# Antibody Fv design against an Spx/MgsR family regulator

Target, an Spx/MgsR family RNA polymerase-binding regulatory protein from Erysipelotrichaceae: MIRLYETGGCLSCRKAKAWLEENGISYRAMNIQNRTLSVQELKHLFSLATDIYEVISKRSTPVATFKKTHGFDIEEFSFNKLIEFLQQNPTAMKRPLITNGKILVSGYDEDEITALLPREKRNLWTARVEL

Starting Fv: VH: EVQLVESGGGLVQPGGSLRLSCAASGYTFSDLAIHWVRQAPGKGLEWVGMIGVRKGYIRFNPNFKDRFTISADTSKNTAYLQMNSLRAEDTAVYYCATTGLFKFYIQYWGQGTLVTVSS VL: DIQMTQSPSSLSASVGDRVTITCKSSQSLDYDDLGRNKLAWYQQKPGKAPKLLIYWASTLQSGVPSRFSGSGSGTDFTLTISSLQPEDFATYYCQQLKDTPWTFGQGTKVEIK

Co-folded model of the target and the binder:
Amino acid sequence: MIRLYETGGCLSCRKAKAWLEENGISYRAMNIQNRTLSVQELKHLFSLATDIYEVISKRSTPVATFKKTHGFDIEEFSFNKLIEFLQQNPTAMKRPLITNGKILVSGYDEDEITALLPREKRNLWTARVEL
Amino acid sequence: EVQLVESGGGLVQPGGSLRLSCAASGYTFSDLAIHWVRQAPGKGLEWVGMIGVRKGYIRFNPNFKDRFTISADTSKNTAYLQMNSLRAEDTAVYYCATTGLFKFYIQYWGQGTLVTVSS
Amino acid sequence: DIQMTQSPSSLSASVGDRVTITCKSSQSLDYDDLGRNKLAWYQQKPGKAPKLLIYWASTLQSGVPSRFSGSGSGTDFTLTISSLQPEDFATYYCQQLKDTPWTFGQGTKVEIK
């Protein structure tokens, strides 16, 4: 089951949902405005990322506010503190975040989102682009 | 539990200098900025400035930056407010304070230390 | 600099009264897409340090009685005490936390009538 983490009024989130629907991919939208993500959910998202900025929006208001408040970057935090930061400041999350449990697609990008296709469909997608 | 204790207040003549101390405990000192807030007798609260302890990042209310400096000593878990060229209008209770790590509002206050500037 | 204007500067009220204090900022205090605003309310009693009541404009700090509430967004904010109690006679301050200098309102003194 694909999970899509979103907020209301997010254009990239709407584009990602439209792409999933056009490709016949079932998904569950999770609105981060309505609930605090669990420690386990956030650990899972970070475990799929190659750097923290696939999960955290570097230019988000909470990240900028943190630096203004304390005078250093969130990059200096341990993993557990980054999770606490996101729980207190959910709008610091990149949006959309899309996962099938194995891979993470951060934001909407027409090429990167194709990683959510079944292998057979990915091969067809690659062939179409080459033509 | 975050605890902040100010010291170093007292009576000083106009034109004099005074250094206030803010001893911090109950948290990792380099994680939280230390703020200075003052209150003249019968008046409101006035933000003086802050130090982001980890990197020495300092912000001042422009009204004070020429006469006051803020520093911190991580080996003593203590921040300092150095006040120079003191005037009668600097008479106030001086508080040190800090925010939560991820909730960006002042939550923890010391008890304050009185500075009196008079002849 | 963001200026904060509180009104009234003082008021007299009786125990049980509903009290409303307003705070206006010279700039929007919007924080995030969740509608939170970078505004706090403090209570201060004579000879004591300020005590945090409300953060993000409307979220009650732990241990604060439910008769206190905050509302508003953008530039206009309100602290309401729904039924004034004897221990609520104090001075109340708003503070913006969007940009330095992190300015306070001038305060509102709530006195017993």

The site centred on the target's helical T61–H70 segment and neighbouring residues through R95. CDR-H3 covered an aromatic patch formed by target F66, F77 and F85, flanked by CDR-H2 at F72 and E76 and by CDR-L1 near T65 and T91.

Numbering runs sequentially along each chain. Antibody residues are introduced as heavy-chain or light-chain, and all others are the target's. All structures and effects were computed, not measured by experiment.

## CDR-H3 and the aromatic patch

The first variant combined heavy-chain Y57S and F104M with light-chain D32S, and predicted affinity fell. The original side chains had rested on G71, on T65, F66 and T69, and on T91, respectively. No reliable pose emerged, so the loss of aromatic packing was only a plausible cause.

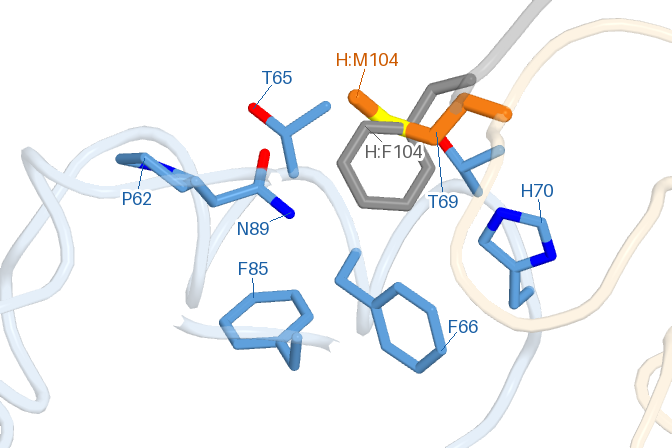
Heavy-chain F104M beside T65, F66 and T69, with the old side chain gray, the new one orange and target residues blue. Throughout, dashed lines are the polar contacts of just the one model drawn; some don't hold up in repeat predictions, and the text doesn't count them.

Heavy-chain D31E, L32A and F102M with light-chain Y31I were predicted to be harmful. Heavy-chain F102 had spanned the aromatic patch, and light-chain Y31 had hydrogen-bonded to N89, which an isoleucine side chain cannot do. The variant could not be placed with confidence.

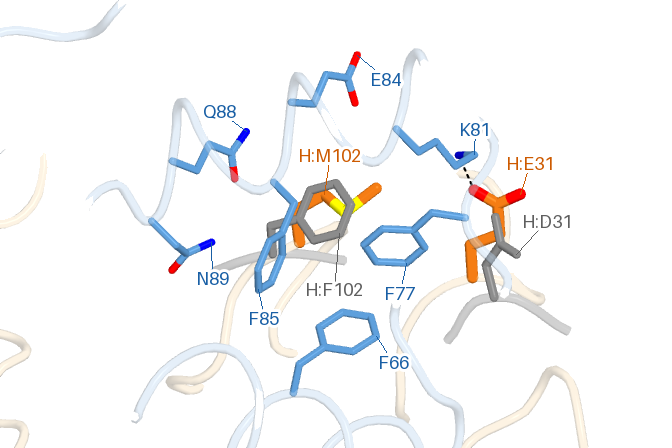
Heavy-chain F102M and D31E, with target F66, F77, K81 and F85.

With heavy-chain G56S and T99V, the modelled interaction got stronger. The threonine had only grazed T69 and H70, whereas valine, similar in shape but nonpolar, packed against T69. Heavy-chain position 56 made no lasting contact before or after, so valine was the likelier contributor, though it was not tested alone. Light-chain D33 lost its backbone hydrogen bond to Q33. This variant became the running best.

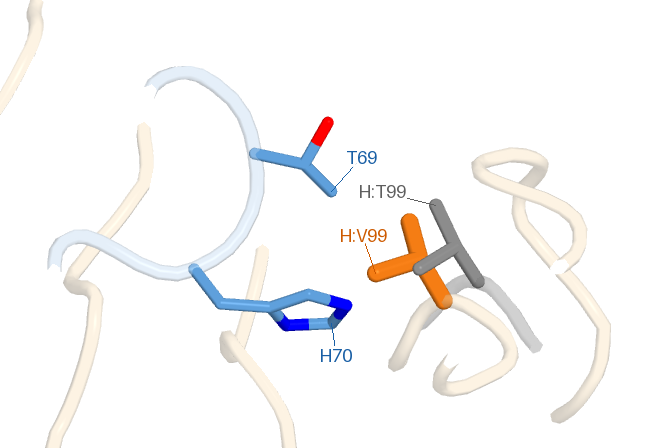
Heavy-chain T99V next to target T69 and H70.

Pairing heavy-chain F104V with light-chain R36E was expected to hurt badly. No dependable pose was found. Valine may have been too short to cover T65, F66 and T69, and glutamate could not donate the arginine's hydrogen bond to the Q88 backbone.

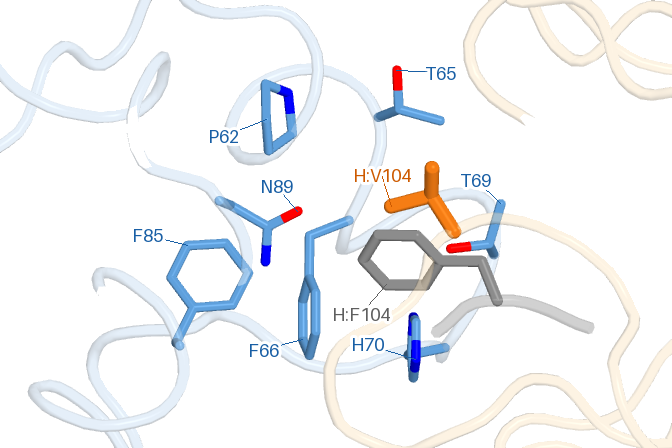
Heavy-chain F104V with target T65, F66 and T69.

Heavy-chain L32W, L101N and F102V, together with light-chain K98N, sharply lowered predicted affinity. Heavy-chain L101 and F102 had both lain against F66, F77 and K81, a surface probably ill suited to a polar amide or a short valine. The new contacts remained uncertain.

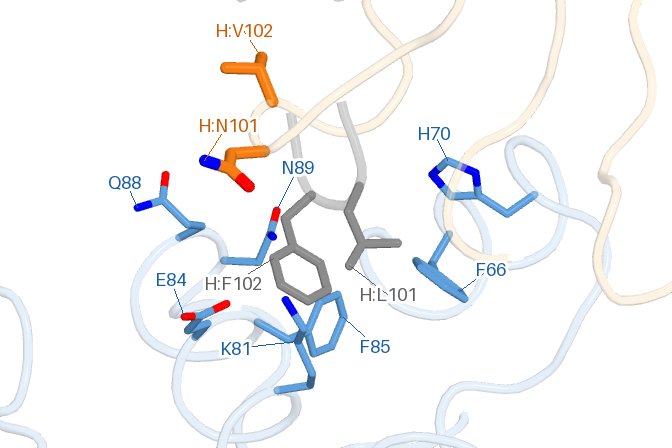
Heavy-chain F102V and L101N laid onto the earlier pose, near target F66, K81 and F85.

## CDR-H2 and the surface around target T69

Heavy-chain K55Y and Y105F came with light-chain N37H and T100D, and predicted affinity rose. Heavy-chain K55 had touched F72 and formed a salt bridge with E76. Tyrosine packed on both and hydrogen-bonded to E76, suggesting that a ring with a polar tip suited this mixed surface, although its effect was not isolated. The other replacements made little or no contact. Target K68 also changed partners, leaving light-chain K98 and D99 for heavy-chain R59. All four replacements were carried forward.

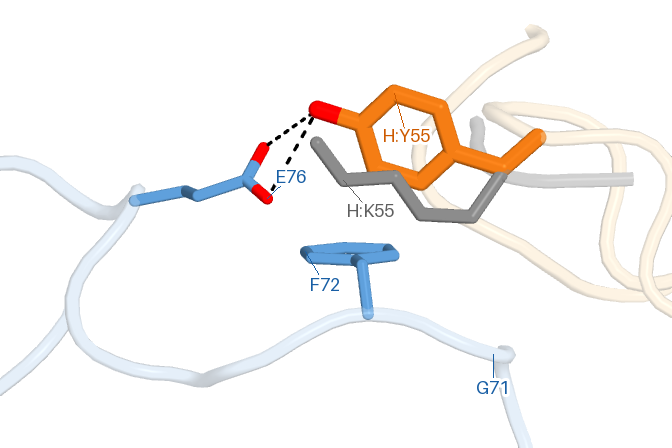
Heavy-chain K55Y beside target G71, F72 and E76.

With heavy-chain D31N, R54Y and F104A, the modelled interaction became much weaker. These replacements removed the charge that had paired with E76 and the ring that had covered T65, F66 and T69. Either loss could have mattered, and no trustworthy pose was available.

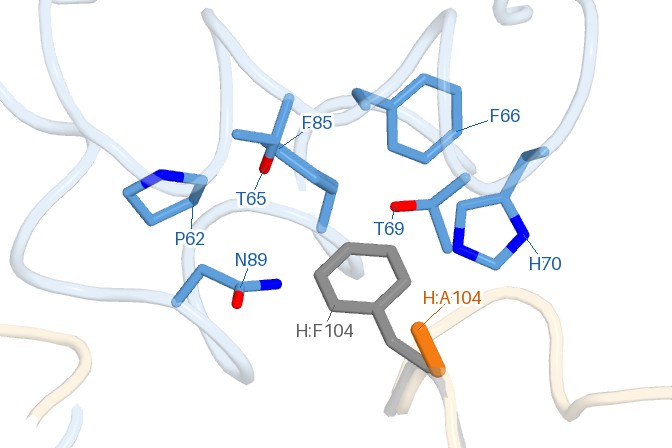
Heavy-chain F104A near target T65, F66 and T69.

Heavy-chain Y57L, G100E and F104Q were expected to hurt. Leucine kept G71 but lost K68, and the backbone hydrogen bonds from heavy-chain positions 100 and 101 to H70 disappeared. Glutamine hydrogen-bonded to T69 and the F66 backbone, yet heavy-chain F102 came away from F66 and F77. The new polar contacts apparently did not compensate for a disturbed CDR-H3.

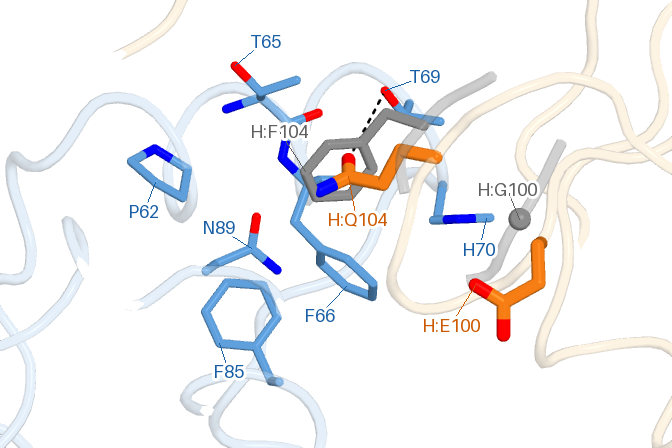
Heavy-chain F104Q and G100E, with target F66, T69 and H70.

## CDR-L1 and the contacts around target H70

Combining heavy-chain G52K with light-chain L34I and K38D was predicted to be very harmful. Light-chain L34 had sat against Q33, P90 and T91, while the heavy-chain glycine lay at the edge of H70, where lysine may have lacked room. Without a credible pose, the cause stayed open.

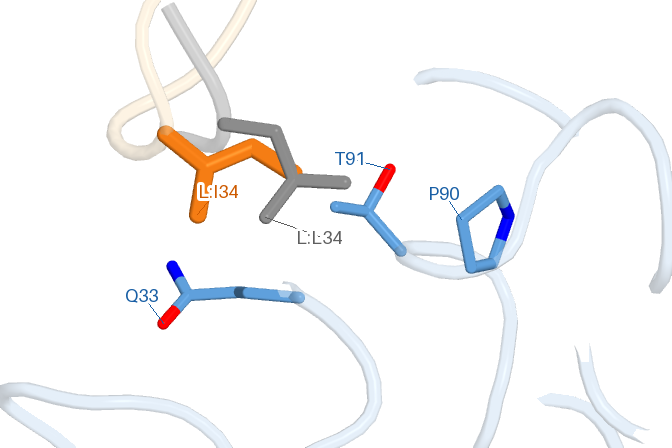
Light-chain L34I laid onto the earlier pose, beside target Q33, P90 and T91.

After heavy-chain S30I and A33V with light-chain L34V, predicted affinity fell steeply. The shorter light-chain side chain no longer reached P90. Heavy-chain V33 packed on H70, but the backbone hydrogen bonds to that histidine from heavy-chain positions 31 and 33 were lost. Heavy-chain R54 also lost its E76 salt bridge and lay near the like-charged K81. Extra bulk beside H70 may have shifted these loops.

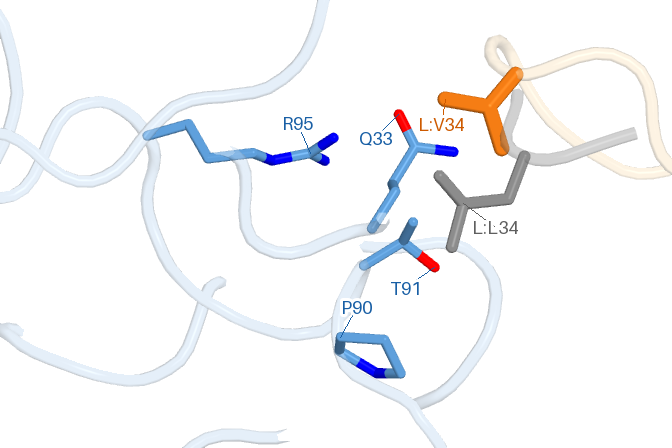
Light-chain L34V with target Q33, P90, T91 and R95.

Heavy-chain V53Q and R54L plus light-chain Y31V weakened the modelled interaction. Leucine still touched F72 but could not pair with E76. The light-chain valine retained only T61, giving up P62, T65 and the hydrogen bond to N89. Backbone hydrogen bonds to H70 were lost too, suggesting effects beyond the replaced positions.

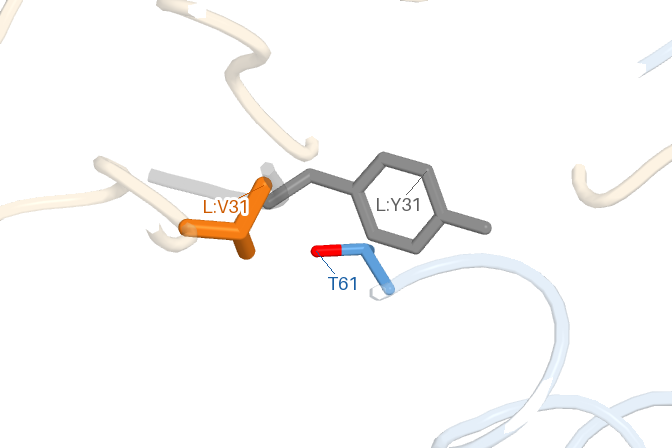
Light-chain Y31V near target T61, with the old binder laid onto the new pose.

## The heavy-chain loops and the rim at target Q88

Heavy-chain G52R and Y57S were expected to hurt severely. Arginine added bulk near H70, and serine removed the ring that had lain on K68 and G71. No convincing pose resulted, as with the earlier lysine at heavy-chain position 52, which was consistent with limited space there.

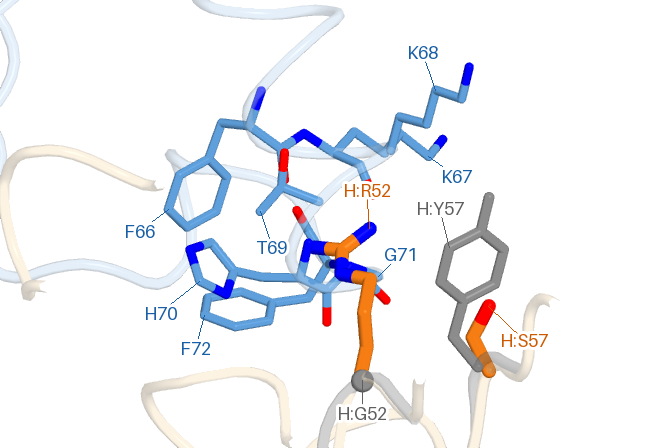
Heavy-chain G52R and Y57S laid onto the earlier pose, along target F66–F72.

Heavy-chain K103S and Q107L with light-chain L97G were predicted to be helpful. Their own contacts did not explain this: serine merely brushed Q88, as lysine had, and the others had no steady partner. Elsewhere, heavy-chain L101 gained packing on H70, and light-chain Y31 and R36 gained hydrogen bonds to T65 and N89, respectively, while heavy-chain G100 lost its bond to H70. The loops may have settled differently. These replacements joined the running best.

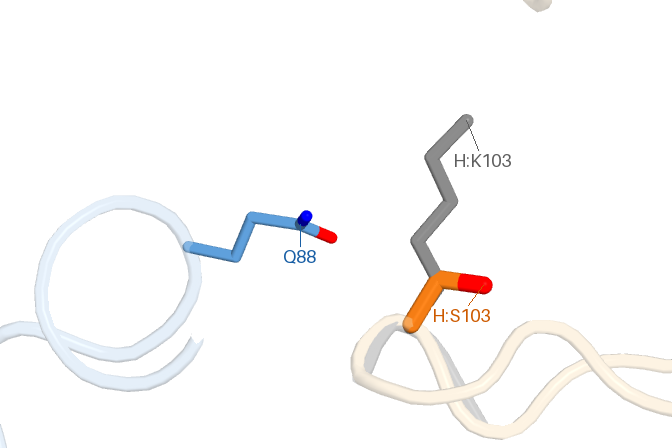
Heavy-chain K103S beside target Q88.

With heavy-chain V53A, Y57L and G100S plus light-chain R36N, predicted affinity dropped sharply. Leucine again lost K68, and the shorter asparagine made neither of the arginine's hydrogen bonds, to the Q88 backbone and N89. These were the likelier causes, since the alanine and serine only skimmed H70, like their predecessors.

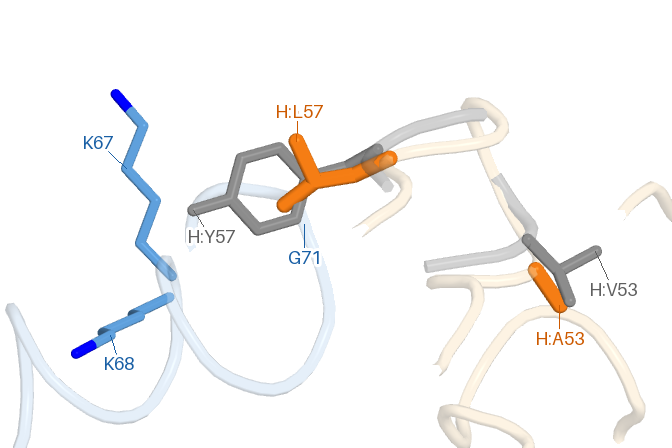
Heavy-chain Y57L and V53A, with target K67, K68 and G71.

## The interface as a whole

The best design carried heavy-chain K55Y, G56S, T99V, K103S, Y105F and Q107L, with light-chain N37H, L97G and T100D. Its modelled interaction was far stronger than that of the starting Fv, although confidence in the interface was moderate.

Best design: VH: EVQLVESGGGLVQPGGSLRLSCAASGYTFSDLAIHWVRQAPGKGLEWVGMIGVRYSYIRFNPNFKDRFTISADTSKNTAYLQMNSLRAEDTAVYYCATVGLFSFFILYWGQGTLVTVSS VL: DIQMTQSPSSLSASVGDRVTITCKSSQSLDYDDLGRHKLAWYQQKPGKAPKLLIYWASTLQSGVPSRFSGSGSGTDFTLTISSLQPEDFATYYCQQGKDDPWTFGQGTKVEIK

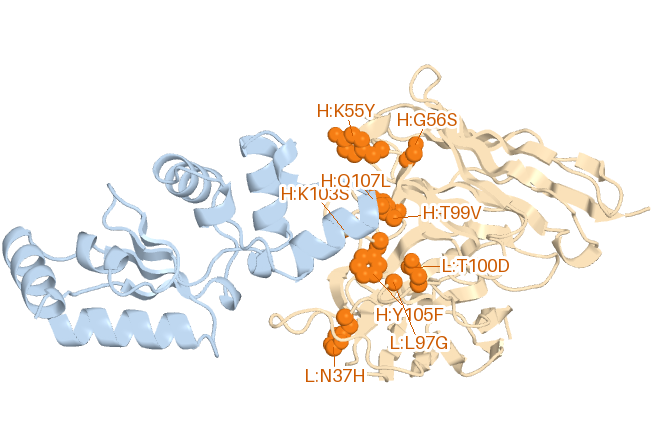
The whole complex, with the target pale blue, the binder pale orange and side chains that differ from the start as orange spheres.

Because replacements always came in groups, preferences at single positions remained inferences. The predictions favored a hydrophobic CDR-H3, with heavy-chain L101, F102 and F104 around target F66 and heavy-chain V99 against T69. In CDR-H2, they favored a positive charge at heavy-chain position 54 for E76, and tyrosines at heavy-chain positions 55 and 57. On the other flank, they favored light-chain Y31 against T61 and T65, light-chain L34 reaching P90, and light-chain R36 as a long hydrogen-bond donor.

The predictions went against variants that gave up the CDR-H3 phenylalanines or shortened these flanking side chains. Around target H70, where hydrogen bonds came from the antibody's backbone, they favored keeping heavy-chain A33, G52 and G100 small and avoiding added bulk.